# Mutating a nanobody against a HicB family protein

The target was a HicB family protein from Devosiaceae.

Target sequence: MDSYLARFQPDGDGYLVTFPDIPEAITGGRTLSEALANAQDGLEVALLTYAGDGRPLPTPSPRPAEGGSFRRISVPAAIVAKLAFIDAFRASGMTQVALAAKLGKGETEVRRMLDPYHKTKLPTIEAGLRALGKRLVVRVEEAA

Starting nanobody, numbered sequentially rather than by an antibody scheme: EVQLVESGGGLVQAGGSLRLSCVASGITLDDKVMAWYRQPPGNERDWVATIYRGYTRYADSVKGRFTVSRDNAKNTLYLQMNSLEPEDTATYYCWDTSRNIWGQGTLVTVSS

Predicted complex (target, then binder):
Amino acid sequence: MDSYLARFQPDGDGYLVTFPDIPEAITGGRTLSEALANAQDGLEVALLTYAGDGRPLPTPSPRPAEGGSFRRISVPAAIVAKLAFIDAFRASGMTQVALAAKLGKGETEVRRMLDPYHKTKLPTIEAGLRALGKRLVVRVEEAA
Amino acid sequence: EVQLVESGGGLVQAGGSLRLSCVASGITLDDKVMAWYRQPPGNERDWVATIYRGYTRYADSVKGRFTVSRDNAKNTLYLQMNSLEPEDTATYYCWDTSRNIWGQGTLVTVSS
């Protein structure tokens, strides 16, 4: 889940941006460039807020058959990996104490791994996913 | 330095009303995406409302009862809360979504 659909509606010389899968998230810009930048920032912030609130991340919808007003907005890969770990932990039913024991880490370190706003290094995220029975797969694709 | 300061919280009877204020300094609110969130005691933080220019969105639990607005001349965001229920008891935070800046919160307690 590395991108979400965003609707760009004309609003004067700029755009109003909404996310079909994320009702909390509205933004926009006075130019397309500004609206795109704000959409990327707003998406990241919204997803971190879901994680911080203990809510499952919204499932991205496929692109509607109707085109023209929609764009897919990418989430930075580091954020995707962090959120995937937090989501996997919460779905597992494992306690923080149990995960700490399995990783050989202190409980404070695990609390930081699960804090959406704490930057966690990729090897640490991968170890956490592995302890949860998950494998991190990274692909590089052509930019659209 | 950017600061957000909430006020207007207090104790209120069920069915009552309160208006919360969030005064910003160091930033102009007029084109910012601003939000209200709340954290009930012992629970996780919940989204309440978002405002961008003249556009608003509300959580289902508050639709029709709460109204978010802003006064650009006073650089202040408001949350008008009507028909309050005990389940609305929480610390209410305003938030600048673009800068990930939170206020310190104002407590609202709704008694039955």

Nothing was tested at the bench; all structures and effects on binding are computed predictions.

## Y52N + T97V

Y52N + T97V was predicted to weaken binding greatly relative to the starting design, the first template. The nanobody's Tyr52, in CDR2, had rested against the target's strand residues Leu16, Ile26, Thr27 and Gly28, while Thr97 in CDR3 only grazed the target's Val45. Asparagine probably could not cover the same surface as the ring, but the mutant could not be placed reliably enough to check.

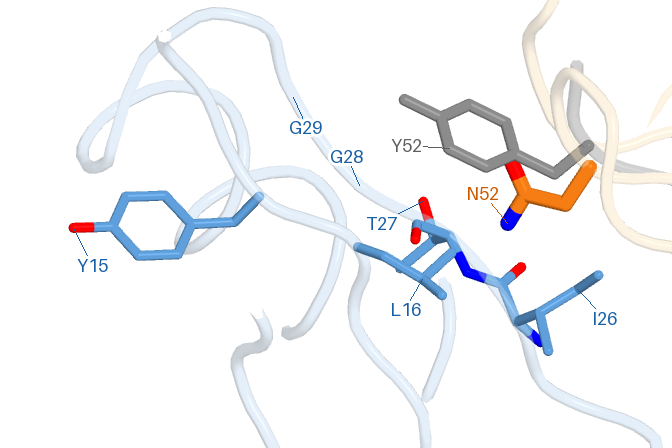
Y52N overlaid on the template's pose near target Leu16 and Ile26, with the old side chain gray, the new one orange and target residues blue. These views use one predicted model apiece and draw its polar contacts as dashes; some don't hold up in repeat predictions, and the text doesn't count them.

## Y52A + T97L

Y52A + T97L was expected to reduce affinity sharply and gave no dependable binding geometry. Alanine removed the ring that had covered the target's strands, though the bulkier leucine in CDR3 may also have contributed.

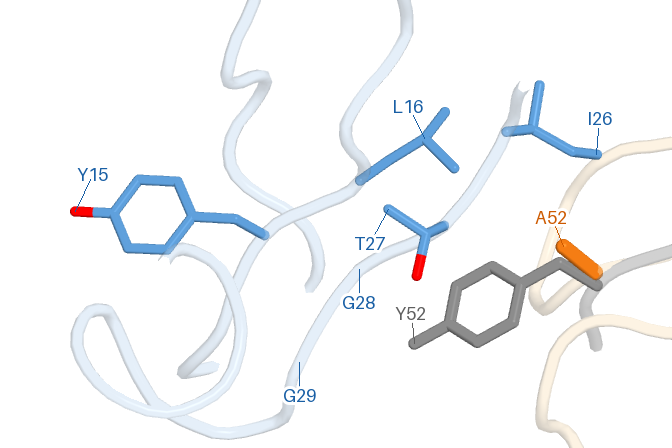
Y52A overlaid on the template's pose beside target Leu16, Ile26 and Thr27.

## Y52F + R53Y

Y52F + R53Y was predicted to impair binding severely, again leaving the orientation uncertain. Phenylalanine kept the ring but lacked the hydroxyl, and tyrosine could not replace the salt bridge from CDR2's Arg53 to the target's Asp11. Either loss might have mattered.

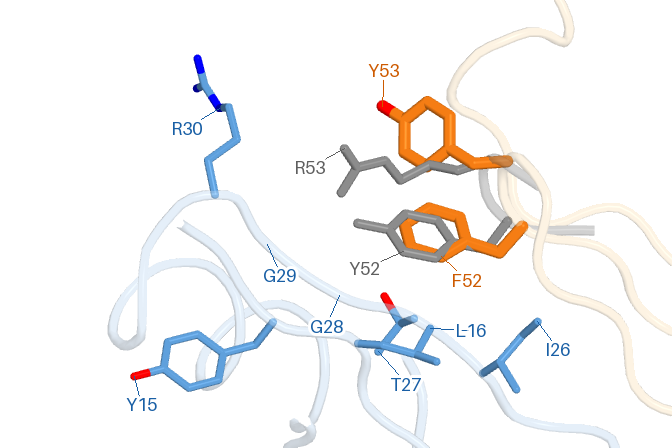
Y52F + R53Y with target Leu16, Ile26 and Arg30.

## T97G + N100E

T97G + N100E was computed to be neutral, and the template was retained. Gly97 brushed the target's Val45 as threonine had. In CDR3, Asn100 had only skimmed the target's Tyr117, whereas the longer Glu100 hydrogen-bonded to it and lay against both it and Val45. The nanobody's Trp95 lost contact with the target's Thr49, perhaps offsetting the gain.

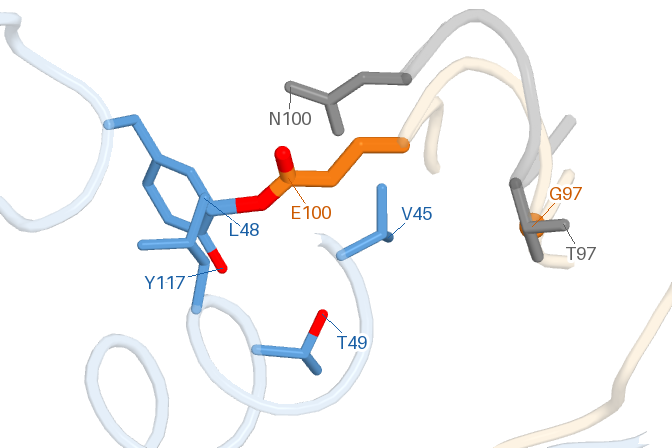
T97G + N100E near target Val45, Thr49 and Tyr117.

## T50V + Y52D

T50V + Y52D was computed to be highly unfavorable, and no trustworthy complex emerged. Thr50 in CDR2 had touched the target's Ile26 and hydrogen-bonded to the backbone of its Glu24, a bond valine cannot make. Aspartate at 52 would also bring a charge to a largely nonpolar patch, plausibly a costly change.

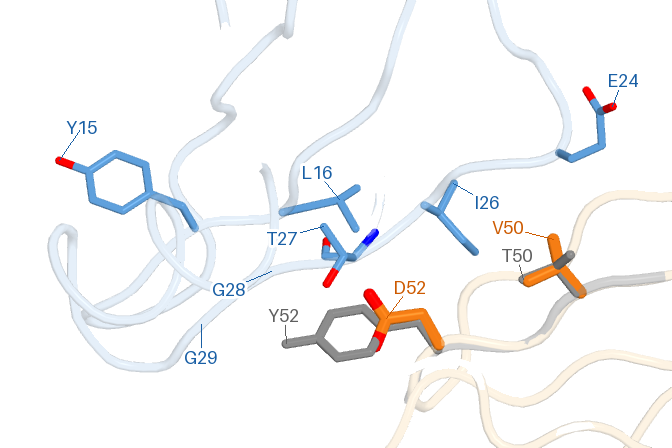
T50V + Y52D overlaid on the template's pose near target Leu16, Glu24 and Ile26.

## T50L + Y52Q

T50L + Y52Q was predicted to weaken binding substantially. The nanobody's position was unresolved, but the mutations removed the same hydroxyl and ring as before. Uncharged glutamine brought no rescue, suggesting that aspartate's charge had not been the only problem.

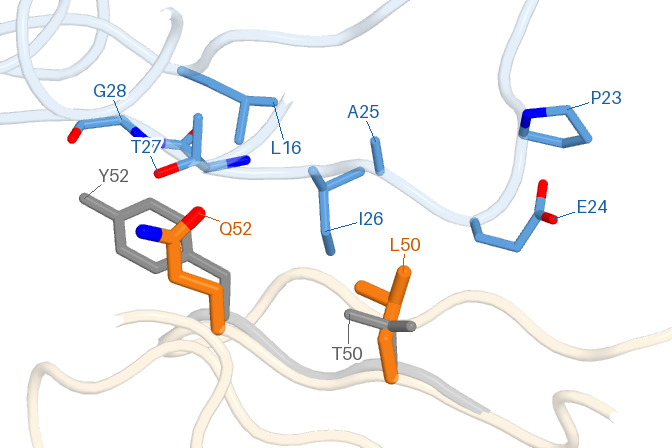
T50L + Y52Q overlaid on the template's pose beside target Leu16, Glu24 and Ile26.

## R53G + T97S

R53G + T97S was expected to reduce affinity greatly, with no reliable placement even though Tyr52 remained. Since position 97 had tolerated glycine in another pairing, losing Arg53 and its salt bridge to the target's Asp11 was the likelier cause.

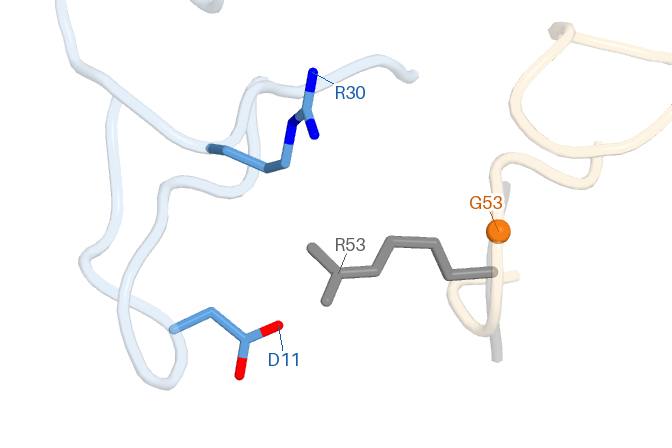
R53G near target Asp11 and Arg30.

## V33S + S98K

V33S + S98K was predicted to strengthen binding and became the template. In CDR1, Val33 had leaned on the target's Thr27; Ser33 instead hydrogen-bonded to the backbone of Ile26. In CDR3, Ser98 had lacked a consistent partner, whereas the long, positive Lys98 lay against Asp41 on a target helix and formed a salt bridge with it. Both mutations added polar interactions, so neither could be credited alone.

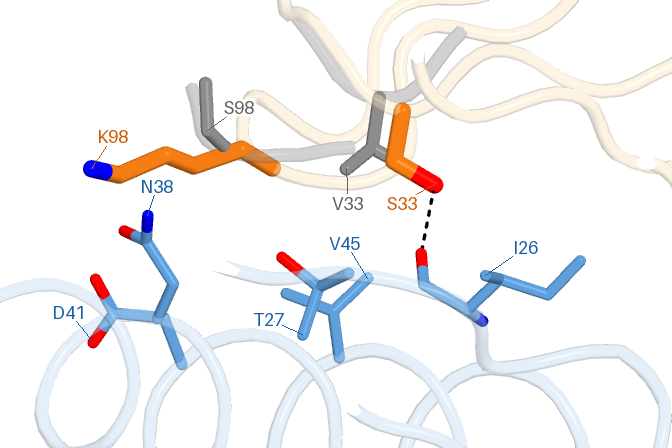
V33S + S98K with target Ile26, Thr27, Asn38 and Asp41.

## Y52Q + Y55A

Y52Q + Y55A was predicted to impair binding drastically, leaving no credible arrangement. In the new template, Tyr52 also hydrogen-bonded to the backbone of the target's Gly29. Tyr55, likewise in CDR2, rested on the target's Asp11 and Leu16 and hydrogen-bonded to Asp11. Removing both rings probably stripped away much of this loop's contact surface.

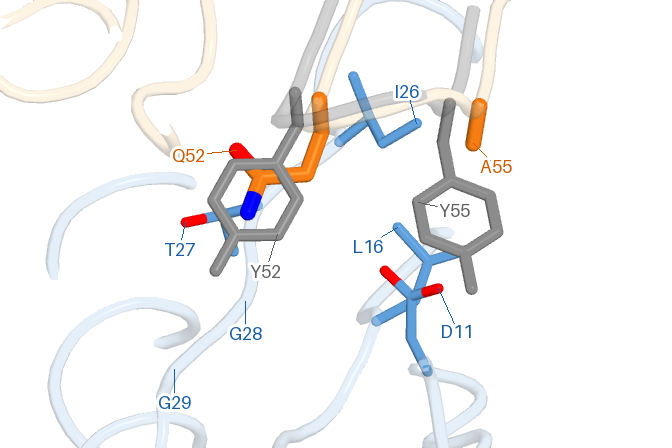
Y52Q + Y55A near target Asp11, Leu16 and Gly29.

## Y52F + Y55L

Y52F + Y55L was computed to be unfavorable, though less severely. Phe52 preserved the ring's packing on the target's strands but lost the bond to Gly29. Leu55 gave up the target's Asp11 and Leu16 and touched Ile26 instead. Nonpolar bulk apparently sustained the complex without making up for the missing hydrogen bonds.

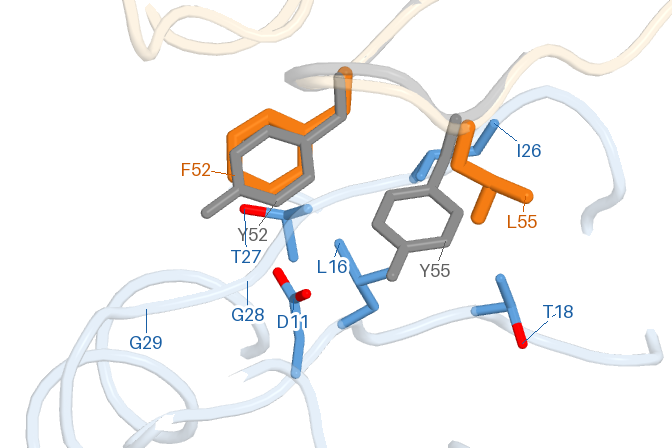
Y52F + Y55L with target Asp11, Leu16, Ile26 and Gly29.

## Y52K + Y55M

Y52K + Y55M was expected to reduce affinity steeply and yielded no convincing orientation. Both flexible chains probably matched the target's strands less well than flat rings, and methionine was a poor hydrogen-bond partner for its Asp11.

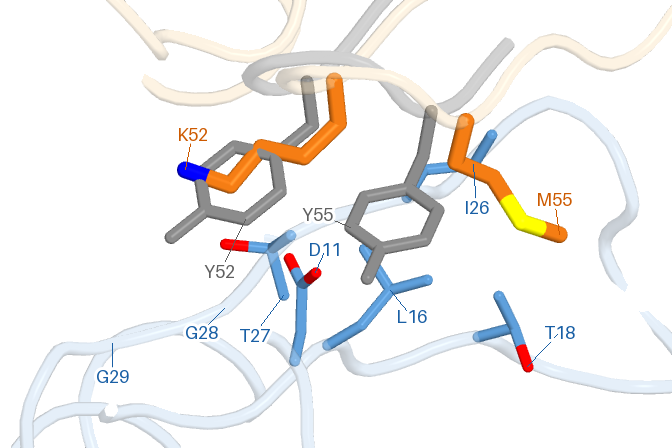
Y52K + Y55M near target Asp11, Leu16 and Ile26.

## Y52K + Y55F

Y52K + Y55F was predicted to weaken binding greatly, with the geometry still uncertain. Keeping a ring at 55 did not rescue the Lys52 design, although phenylalanine also lacked the hydroxyl needed to bond to the target's Asp11.

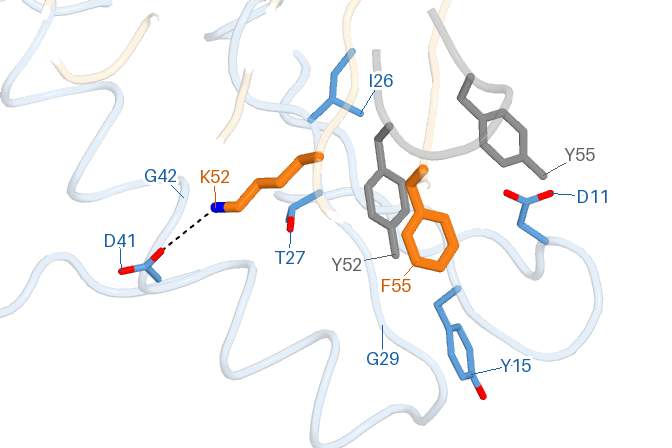
Y52K + Y55F with target Asp11, Ile26, Thr27 and Gly29.

## T50V + T56K

T50V + T56K was predicted to impair binding. Val50 sat against the target's Glu24 and Ile26 but lost threonine's backbone hydrogen bond. In CDR2, Thr56 had grazed Ile26, while Lys56 found no lasting partner. The salt bridge from Lys98 to the target's Asp41 also disappeared, so the cost could have had several sources.

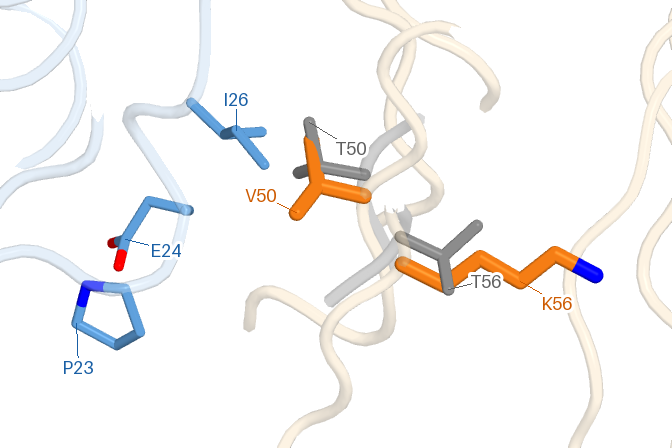
T50V + T56K beside target Pro23, Glu24 and Ile26.

## T50G + W95F

T50G + W95F was expected to leave affinity about unchanged and was not adopted. Gly50 lost the bond to the target's Glu24 and scarcely reached Ile26, while Phe95 in CDR3 kept tryptophan's contact with the target's Val45. Ser33 gained a hydrogen bond to the target's Thr27, and Lys98 lost its salt bridge. Thus neither lost interaction seemed indispensable, and their loss alone did not explain the previous mutant.

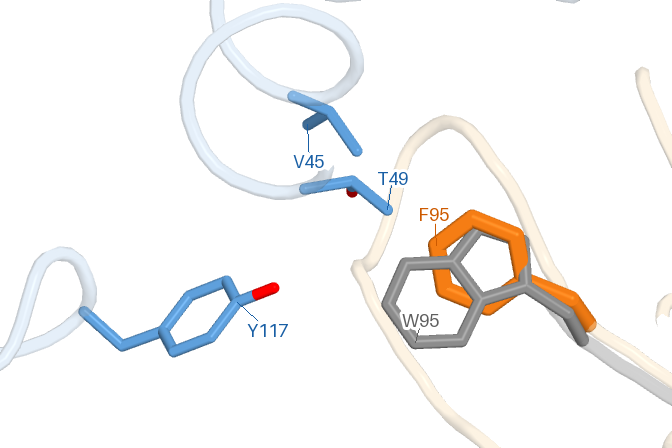
W95F near target Val45, Thr49 and Tyr117.

## G54S + Y55H

G54S + Y55H was expected to enhance affinity and became the template. His55, a smaller polar ring, kept tyrosine's hydrogen bond to the target's Asp11 and its packing with Asp11 and Leu16. Position 54 in CDR2 had no persistent target contact before or after, and the nanobody's Asp31 came near the target's similarly charged Glu34. These contacts did not explain the gain; serine may have restrained the loop.

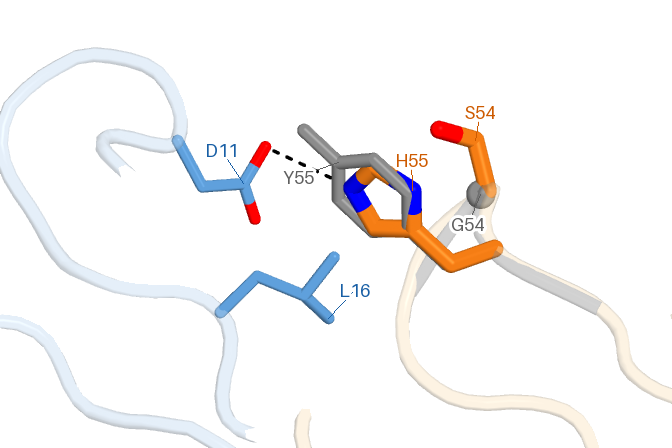
G54S + Y55H near target Asp11 and Leu16.

## H55R + R57K

H55R + R57K was computed to be strongly unfavorable. Arg55 formed a salt bridge with the target's Asp11 and still touched Leu16, but lost the ring's packing against Asp11. In CDR2, Lys57 kept arginine's contacts with the target's Pro23 and Ile26 and added a hydrogen bond to the Pro23 backbone. The contacts did not account for so large a decline.

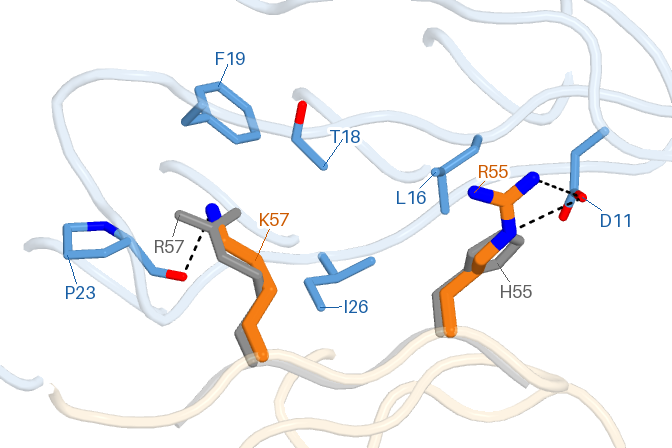
H55R + R57K with target Asp11, Leu16, Pro23 and Ile26.

## What the target wants from a binder

The best design carried V33S + G54S + Y55H + S98K and was predicted to bind much more strongly than the start, with a moderately confident interface.

Final sequence: EVQLVESGGGLVQAGGSLRLSCVASGITLDDKSMAWYRQPPGNERDWVATIYRSHTRYADSVKGRFTVSRDNAKNTLYLQMNSLEPEDTATYYCWDTKRNIWGQGTLVTVSS

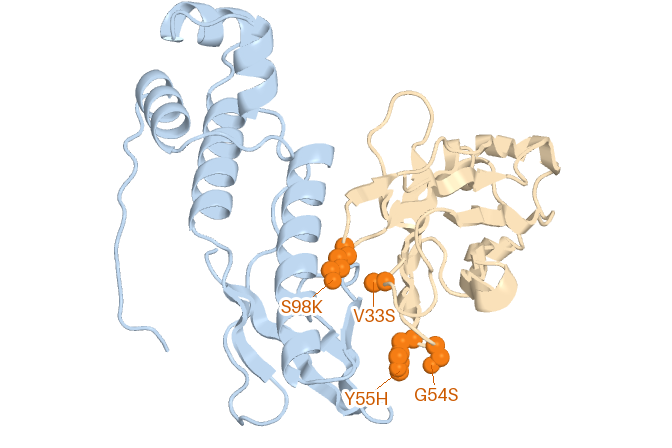
The final complex, with the target pale blue, the nanobody pale orange and mutated side chains as orange spheres.

All mutations were paired, so individual preferences remain inferences. The predictions favor an interface centered on CDR2: tyrosine at 52 to cover the target's strands and bond to Gly29, arginine at 53 to pair with Asp11, and a hydrogen-bonding ring at 55, best seen as histidine alongside Ser54.

Around this core, they favor small, polar Ser33 by the target's Ile26 backbone together with long Lys98, which in the final model lay against Asp41 and hydrogen-bonded to Asn38. An aromatic residue at 95 suited the target's Val45. Framework Tyr37 and Trp47 also made contact but were never varied.

The predictions disfavor replacing Tyr52, especially with a nonaromatic residue, removing Arg53, or putting a larger aliphatic side chain at 50. They also caution against trading the ring at 55 for a flexible chain, even one that forms a salt bridge.